User: The target is the phosphohistidine phosphatase SixA from Planctomycetota.

Target sequence: MKLYIARHAWAGSYGDPAWPDDSERPLEPGGAERYAKLVARLAERGMAPERVASSPLVRCVQTAEVLADQTQHRPEIERLDALAPGVELDSLLEWTGRSQADAAWVGHNPDVEHLVALLIGQSGAVRFAKGAIASLLFEGPVRPGAGVLQWHVTAKVLGV

Starting minibinder: MKTIYLVVTINGEIFIIPPVEEPDEEAYEIIKKQLEKAKKAGYDTSDAKITELVVENDSDLDDN

The two are predicted to dock like this:
């Protein structure tokens, strides 16, 4: 099973008075288009989640929608409170374990960095730029220490 | 301000990118441990190459 862990793409500035509720702060103009280019390149190399869970915050939902739209299966987005800032790990692992299908999680820093470190049993292997994605491989259930880091890429590293 | 990415490639694929401001022995040791873990899981890591990518003022790392 492959698990993709994504940090939401380029959001508007924190504290913008247009978005007094930070959970509603959207991707910035052009952010979705840049993310689509990144995802399309990864899809050409085989990134194809069949299930996508997202933090319910707008910037994550928008990121997840682009990720789904640009990948082969075009999965529906499931909003999970477990992916909101502060992550509820047991609920997230339970959702993931309902299927053997390849899955994606769309969330926030520093949570996504901590999740990768926990799952692969190694801190410091990734630092998530905006829009970055990591791919983890599991031979069995998704659980702490069982993951193998396959790749981690950023838009800057791919020239996007 | 410069950010140096250690870009690891295997057979033309990007594999592991530890984020560093200045590469040190710890950064390379993390890469080696992850490559060893991948090899034990059955991946061919024999063509792994490490290159440096310098990015000035990488705003994509900002918390926004």

Reply: All structures and binding effects here are computed predictions, not measurements.

User: The binder's helix residue Lys37 hydrogen-bonds to the target backbone at Ile120 and Gly147 and touches Val148. Its loop residue Asp60 hydrogen-bonds to target Trp10 and Lys130 and forms a salt bridge with Arg34. Does leucine in place of Lys37, with isoleucine in place of Asp60, impair binding?

Reply: Yes, predicted binding is severely impaired, and the variant has no reliable placement on the target. Losing the polar side-chain interactions probably hurts, though either mutation could be responsible.

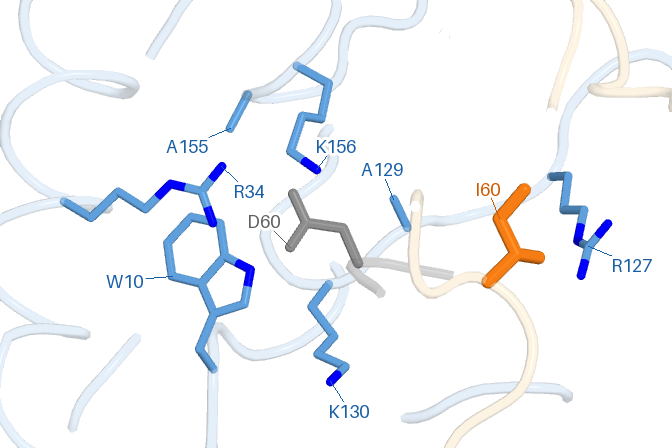
Isoleucine in place of Asp60, overlaid on the earlier pose, with the old side chain gray, the new orange, and target residues including Trp10 and Arg34 blue. The close-ups each come from a single predicted structure, whose polar contacts are dashed; a bond that most other predictions lack is treated as absent in the text.

User: Binder loop residue Asp62 hydrogen-bonds through its backbone to target Arg7. Consider glutamine in its place. Does it raise, lower, or preserve binding?

Reply: It preserves predicted binding. Glutamine makes the same backbone bond, which suggests the side chain matters little.

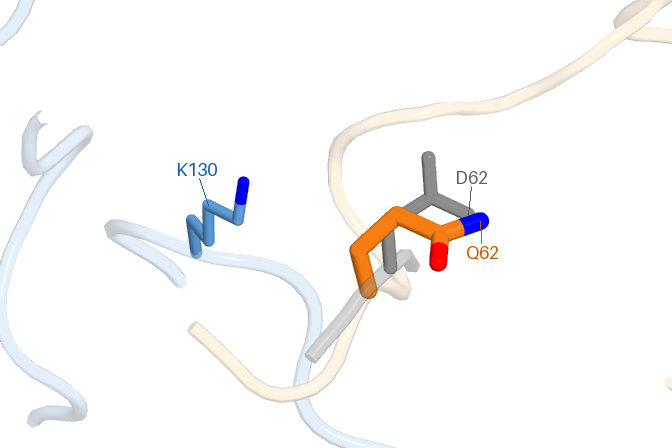
Glutamine in place of Asp62, near target Lys130.

User: True or false: tyrosine in place of that same Asp62 would cost some binding.

Reply: False; modelled binding is retained. The backbone now bonds to target Lys130 instead of Arg7, and the position again looks tolerant. The starting sequence remains the best design so far.

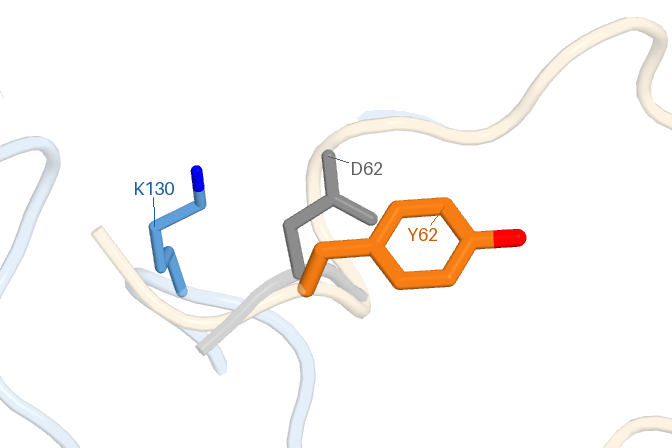
Tyrosine in place of Asp62, near target Lys130.

User: Binder loop residue Tyr43 rests against target Leu137. Would you expect methionine in place of Tyr43 to help, together with tryptophan in place of Asp60, the partner of target Trp10 and Arg34?

Reply: No, they are predicted to hinder engagement, and no dependable binding arrangement emerges. Both variants lacking Asp60 fare badly, hinting that its charge matters, but neither isolates it.

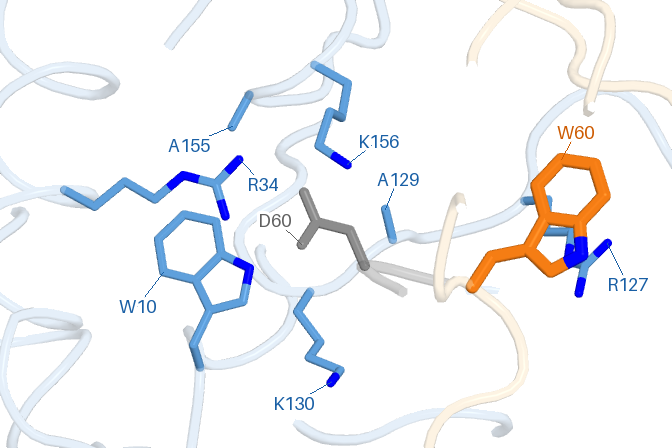
Tryptophan in place of Asp60, overlaid on the earlier pose near target Trp10, Arg34 and Lys156.

User: Binder loop residue Ile17 lies against target His152, Val153 and Val157. Does aspartate in place of Ile17 impair binding?

Reply: No, it improves predicted binding. Aspartate still touches both valines and adds hydrogen bonds to target His152 and Thr154, including the threonine's backbone. It probably satisfies polar groups that isoleucine could only cover. Elsewhere, binder Ile14 gains a backbone hydrogen bond to target Arg45, while binder Lys37 loses target Gly147 and Val148. This becomes the best design so far.

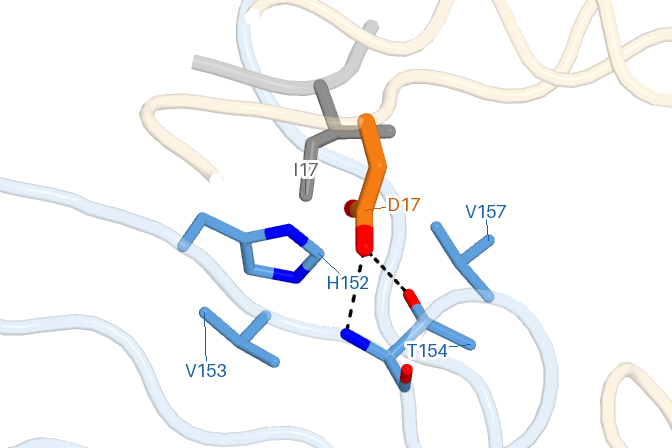
Aspartate in place of Ile17, with target His152, Val153, Thr154 and Val157.

User: Val55, on the binder's third strand, touches target Lys156. Consider tryptophan in its place. Does it raise, lower, or preserve binding?

Reply: It sharply lowers predicted binding and leaves the binder's position uncertain. The large ring may not fit where valine does.

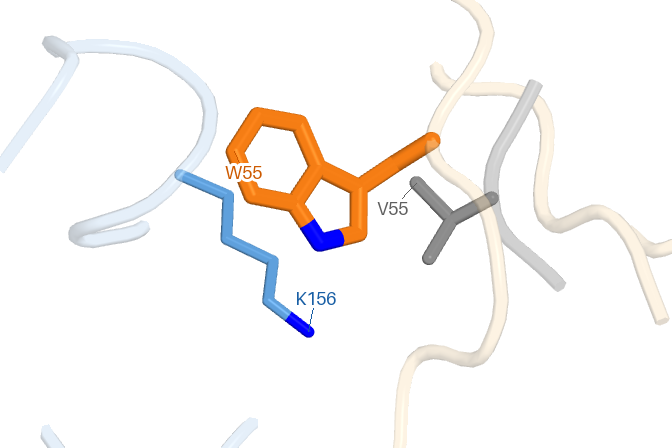
Tryptophan in place of Val55, near target Lys156.

User: Ile16, on the binder's second strand, contacts target Leu149, and the binder's terminal Asn64 contacts target Tyr14 and Arg25. True or false: methionine in place of Ile16, with aspartate in place of Asn64, would cost binding.

Reply: False; the predicted gain is large, and both mutations carry forward. Met16 meets target Ala125, while binder Phe15 picks up target Leu149. Asp64 keeps a backbone hydrogen bond to target Arg25 and lies against His8. Flexible methionine may ease packing, and an acid may suit the nearby target arginines, but their contributions cannot be separated.

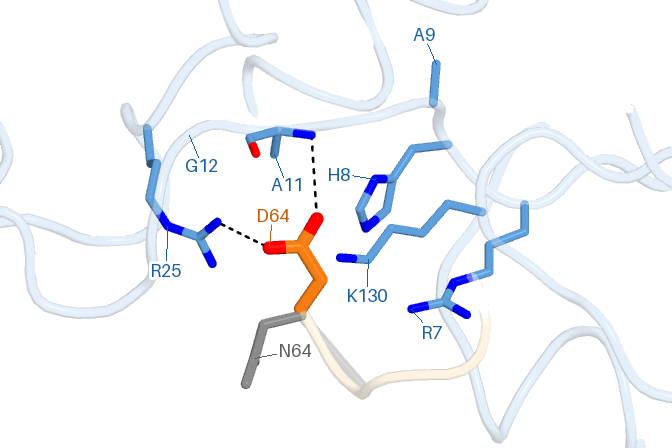
Aspartate in place of Asn64, near target Arg7, His8 and Arg25.

User: Phe15, on the binder's second strand, touches target Leu149 and Gln150 and pairs backbones with His152. Thr51, on its third strand, makes no lasting contact. Would you expect tyrosine in place of Phe15, with glutamate in place of Thr51, to help?

Reply: No, modelled engagement weakens. Tyr15 keeps those contacts and adds a hydrogen bond to the backbone of target Leu149, while Glu51 still has no steady partner. The contacts do not explain the loss.

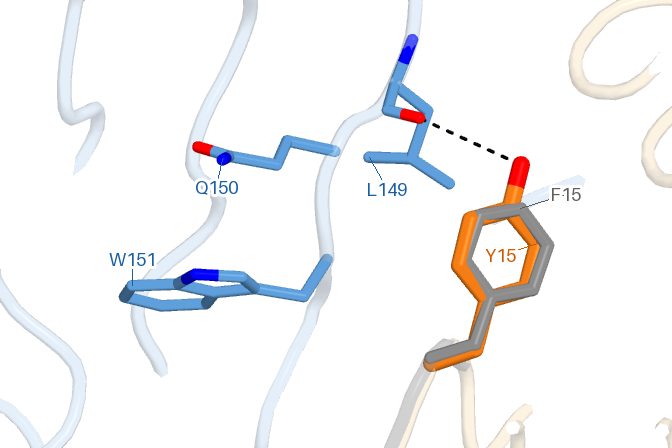
Tyrosine in place of Phe15, with target Leu149, Gln150 and Trp151.

User: Binder Met16 touches target Ala125, and binder Val55 touches target Lys156. Does phenylalanine in place of Met16, with tyrosine in place of Val55, impair binding?

Reply: Yes, predicted binding is greatly impaired. Phe16 reaches target Val126, Leu149 and His152, and Tyr55 stays against Lys156. However, binder Ile14, Phe15 and Leu53 lose their respective contacts with target Val153, Leu149 and Val157. The rings may displace their neighbours, which would fit the earlier result with tryptophan at 55.

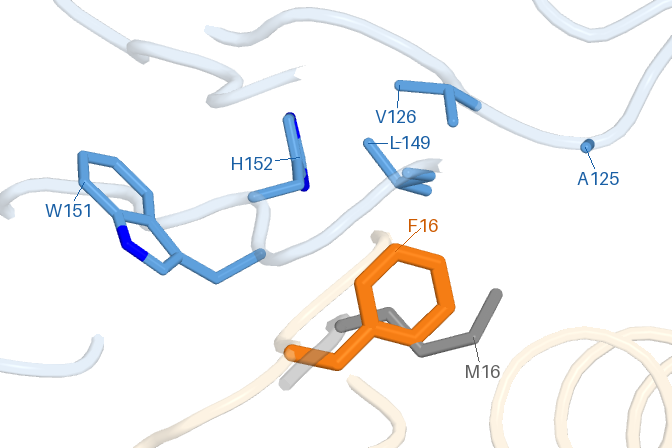
Phenylalanine in place of Met16, among target Ala125, Val126, Leu149 and His152.

User: Glu13, on the binder's second strand, forms a salt bridge with target Arg45, and binder loop residue Leu61 touches target Ala129. Consider glycine in place of Glu13 and phenylalanine in place of Leu61. Do they raise, lower, or preserve binding?

Reply: They lower predicted binding steeply. Phe61 spreads across target Arg127, Phe128 and Ala129, but Gly13 only grazes Arg45 and Trp151. The lost salt bridge and a floppier strand are plausible causes, though phenylalanine may contribute.

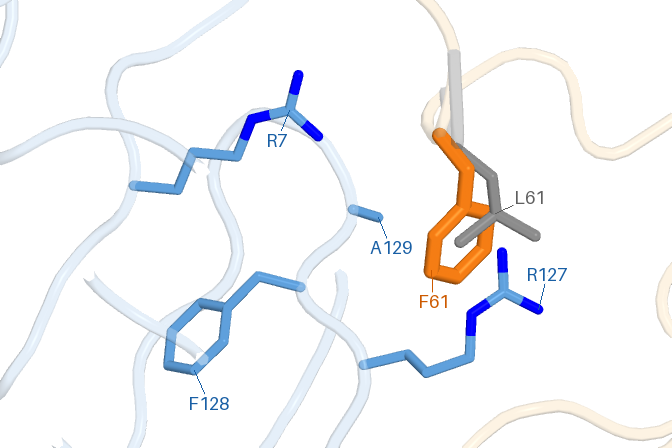
Phenylalanine in place of Leu61, with target Arg127, Phe128 and Ala129.

User: Binder loop residues Pro19 and Tyr43 touch target Arg127 and Leu137, respectively. True or false: alanine in place of Pro19, with isoleucine in place of Tyr43, would cost binding.

Reply: False; the variant gains predicted binding and becomes the best design so far. Ala19 stays against target Arg127, while Ile43 moves to target Gln150. Smaller residues may let these loops settle more comfortably, but neither mutation can take the credit alone.

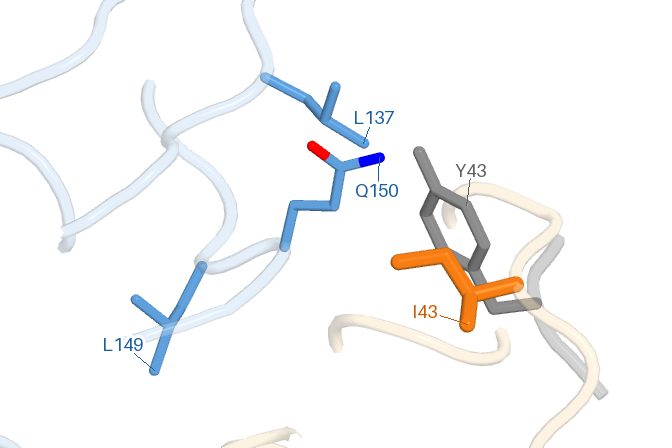
Isoleucine in place of Tyr43, with target Leu137, Leu149 and Gln150.

User: Ala41, in the binder's helix, touches target Val148, and Leu53, on its third strand, touches target Val157. Would you expect tryptophan in place of Ala41, with lysine in place of Leu53, to help?

Reply: No, predicted engagement seems unaffected, so neither is kept. Both retain those contacts, with Trp41 adding target Leu137, Phe138 and Glu139, and Lys53 adding target Lys156. The extra contact may be worth little, or the mutations may offset each other.

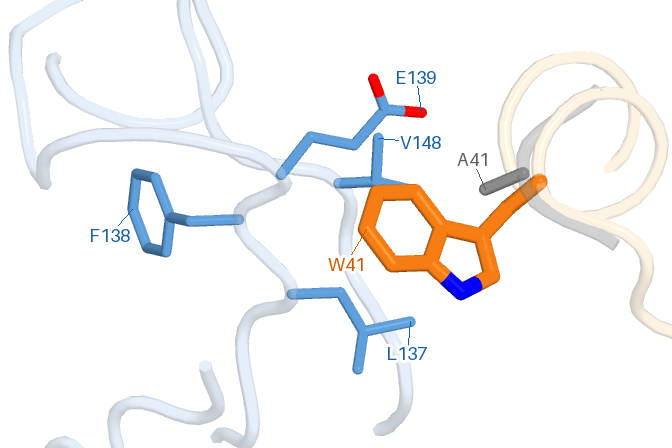
Tryptophan in place of Ala41, with target Leu137, Phe138, Glu139 and Val148.

User: Binder Glu13 pairs with target Arg45, and binder Phe15 meets target Leu149, Gln150 and His152. Does proline in place of Glu13, with glycine in place of Phe15, impair binding?

Reply: Yes, computed binding suffers heavily. Pro13 touches target Leu42, Arg45 and Trp151 without a salt bridge, and Gly15 merely brushes target Arg41. The binder shifts, so that its Leu6 and Val8 now bond to target His152. Proline and glycine both tend to destabilize strands, which probably undoes the original pairing.

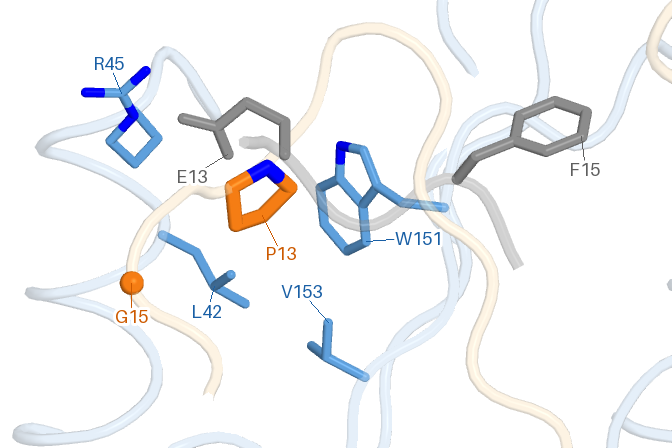
Proline in place of Glu13 and glycine in place of Phe15, with the old binder overlaid on the new pose near target Leu42, Arg45 and Trp151.

User: In the best design so far, binder Asp64 forms a salt bridge with target Arg7 and a hydrogen bond with His8. Consider threonine in its place. Does it raise, lower, or preserve binding?

Reply: It preserves predicted binding, and Asp64 stays. Thr64 touches target Tyr14 and bonds through its backbone to Arg25. Binder Asp60 loses its salt bridge to target Arg34 but gains a backbone bond to Arg7, and binder Asp63 bonds to target Asn109. The tail seems to compensate by changing partners.

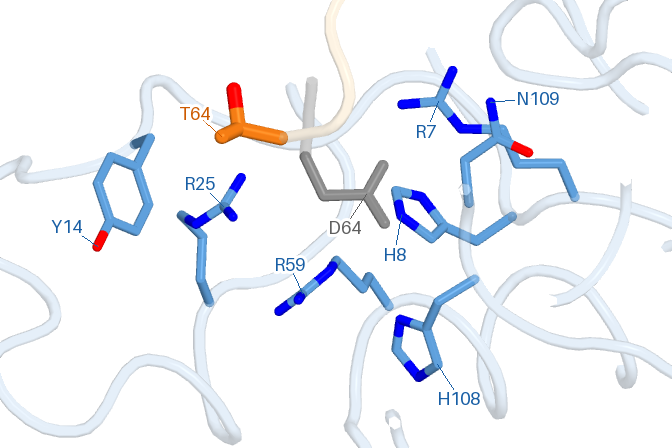
Threonine in place of Asp64, near target Arg7, His8, Tyr14 and Arg25.

User: The ring of binder Phe15 lies against target Leu149 and Gln150, while binder helix residue Lys33 scarcely reaches target Gln122. True or false: leucine in place of Phe15, with isoleucine in place of Lys33, would cost binding.

Reply: True, and the predicted loss is large. Leu15 keeps the backbone pairing with target His152 but loses the ring's contacts, and binder Met16 leaves target Ala125. Ile33 remains peripheral, so the missing ring is the likelier cause, although it is not tested alone.

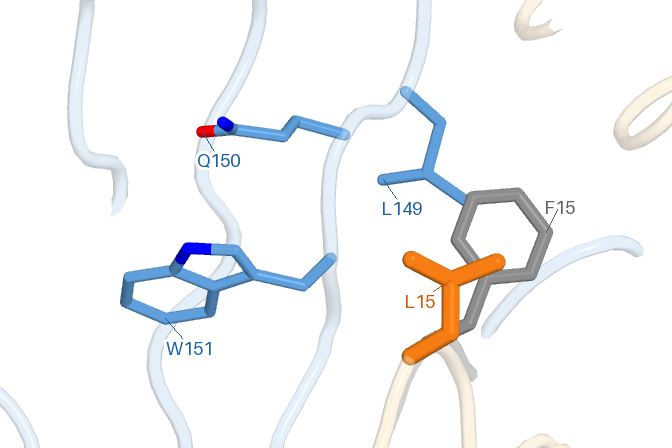
Leucine in place of Phe15, with target Leu149, Gln150 and Trp151.

User: Binder Glu13 has its salt bridge to target Arg45, and binder loop residue Pro18 skims target Gly124 and Ala125. Would you expect tryptophan in place of Glu13, with tyrosine in place of Pro18, to help?

Reply: No, they are expected to hinder engagement. Trp13 touches target Arg45 but cannot pair with its charge. Tyr18 bonds to the backbone of target Gly124 and contacts Val126 and Arg127, while binder Met16 loses target Ala125 and binder Asp17 rearranges its bonds. Either the lost charge or the disturbed loop could be responsible.

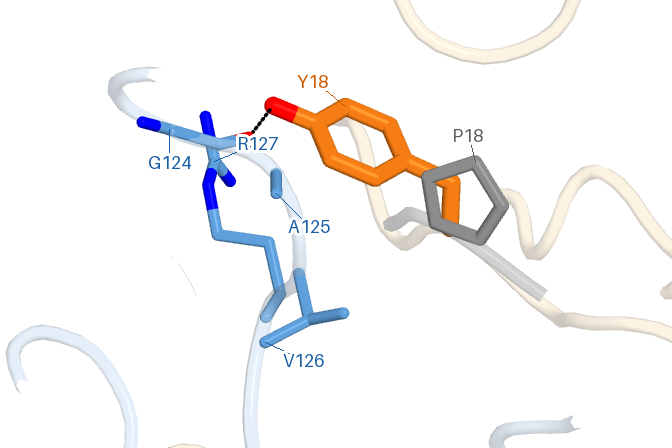
Tyrosine in place of Pro18, with target Gly124, Ala125, Val126 and Arg127.

User: Which design is best overall?

Reply: The one carrying Met16, Asp17, Ala19, Ile43 and Asp64. It is predicted to bind far better than the start, with a confidently modelled interface.

Final sequence: MKTIYLVVTINGEIFMDPAVEEPDEEAYEIIKKQLEKAKKAGIDTSDAKITELVVENDSDLDDD

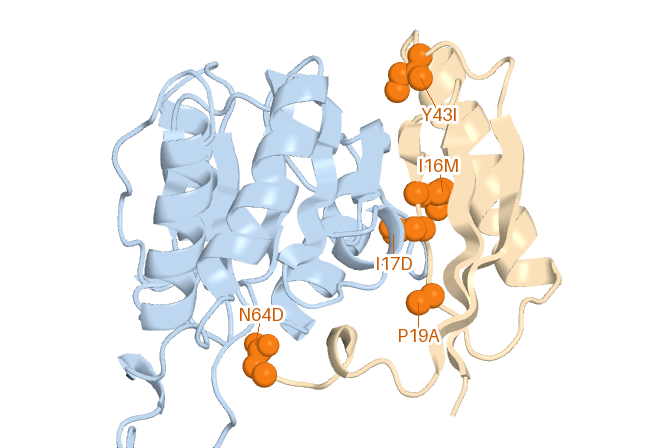
The final complex, with the target pale blue, the binder pale orange, and side chains that differ from the start as orange spheres.

User: What does this target want from a binder?

Reply: The predictions favor a binder strand paired with the backbone of target His152. Along it, they favor glutamate at 13 facing target Arg45, a hydrophobic residue at 14 against target Val153 and Val157, phenylalanine at 15 on target Leu149 and Gln150, and methionine at 16 near target Ala125. Aspartate at 17, bonding to target His152 and Thr154, is the only gain traced to a single mutation. Met16, Ala19, Ile43 and Asp64 earn their places only in pairs.

In the binder's tail, the predictions favor aspartate at 60, near target Trp10, Arg34 and Lys156, while 62 and 64 tolerate the alternatives tried. They disfavor large rings at 55 and variants that remove the acids at 13 or 60, replace Phe15, or put glycine or proline in the pairing strand. Matching polar groups and preserving the strand's packing appear to count for more than adding bulk.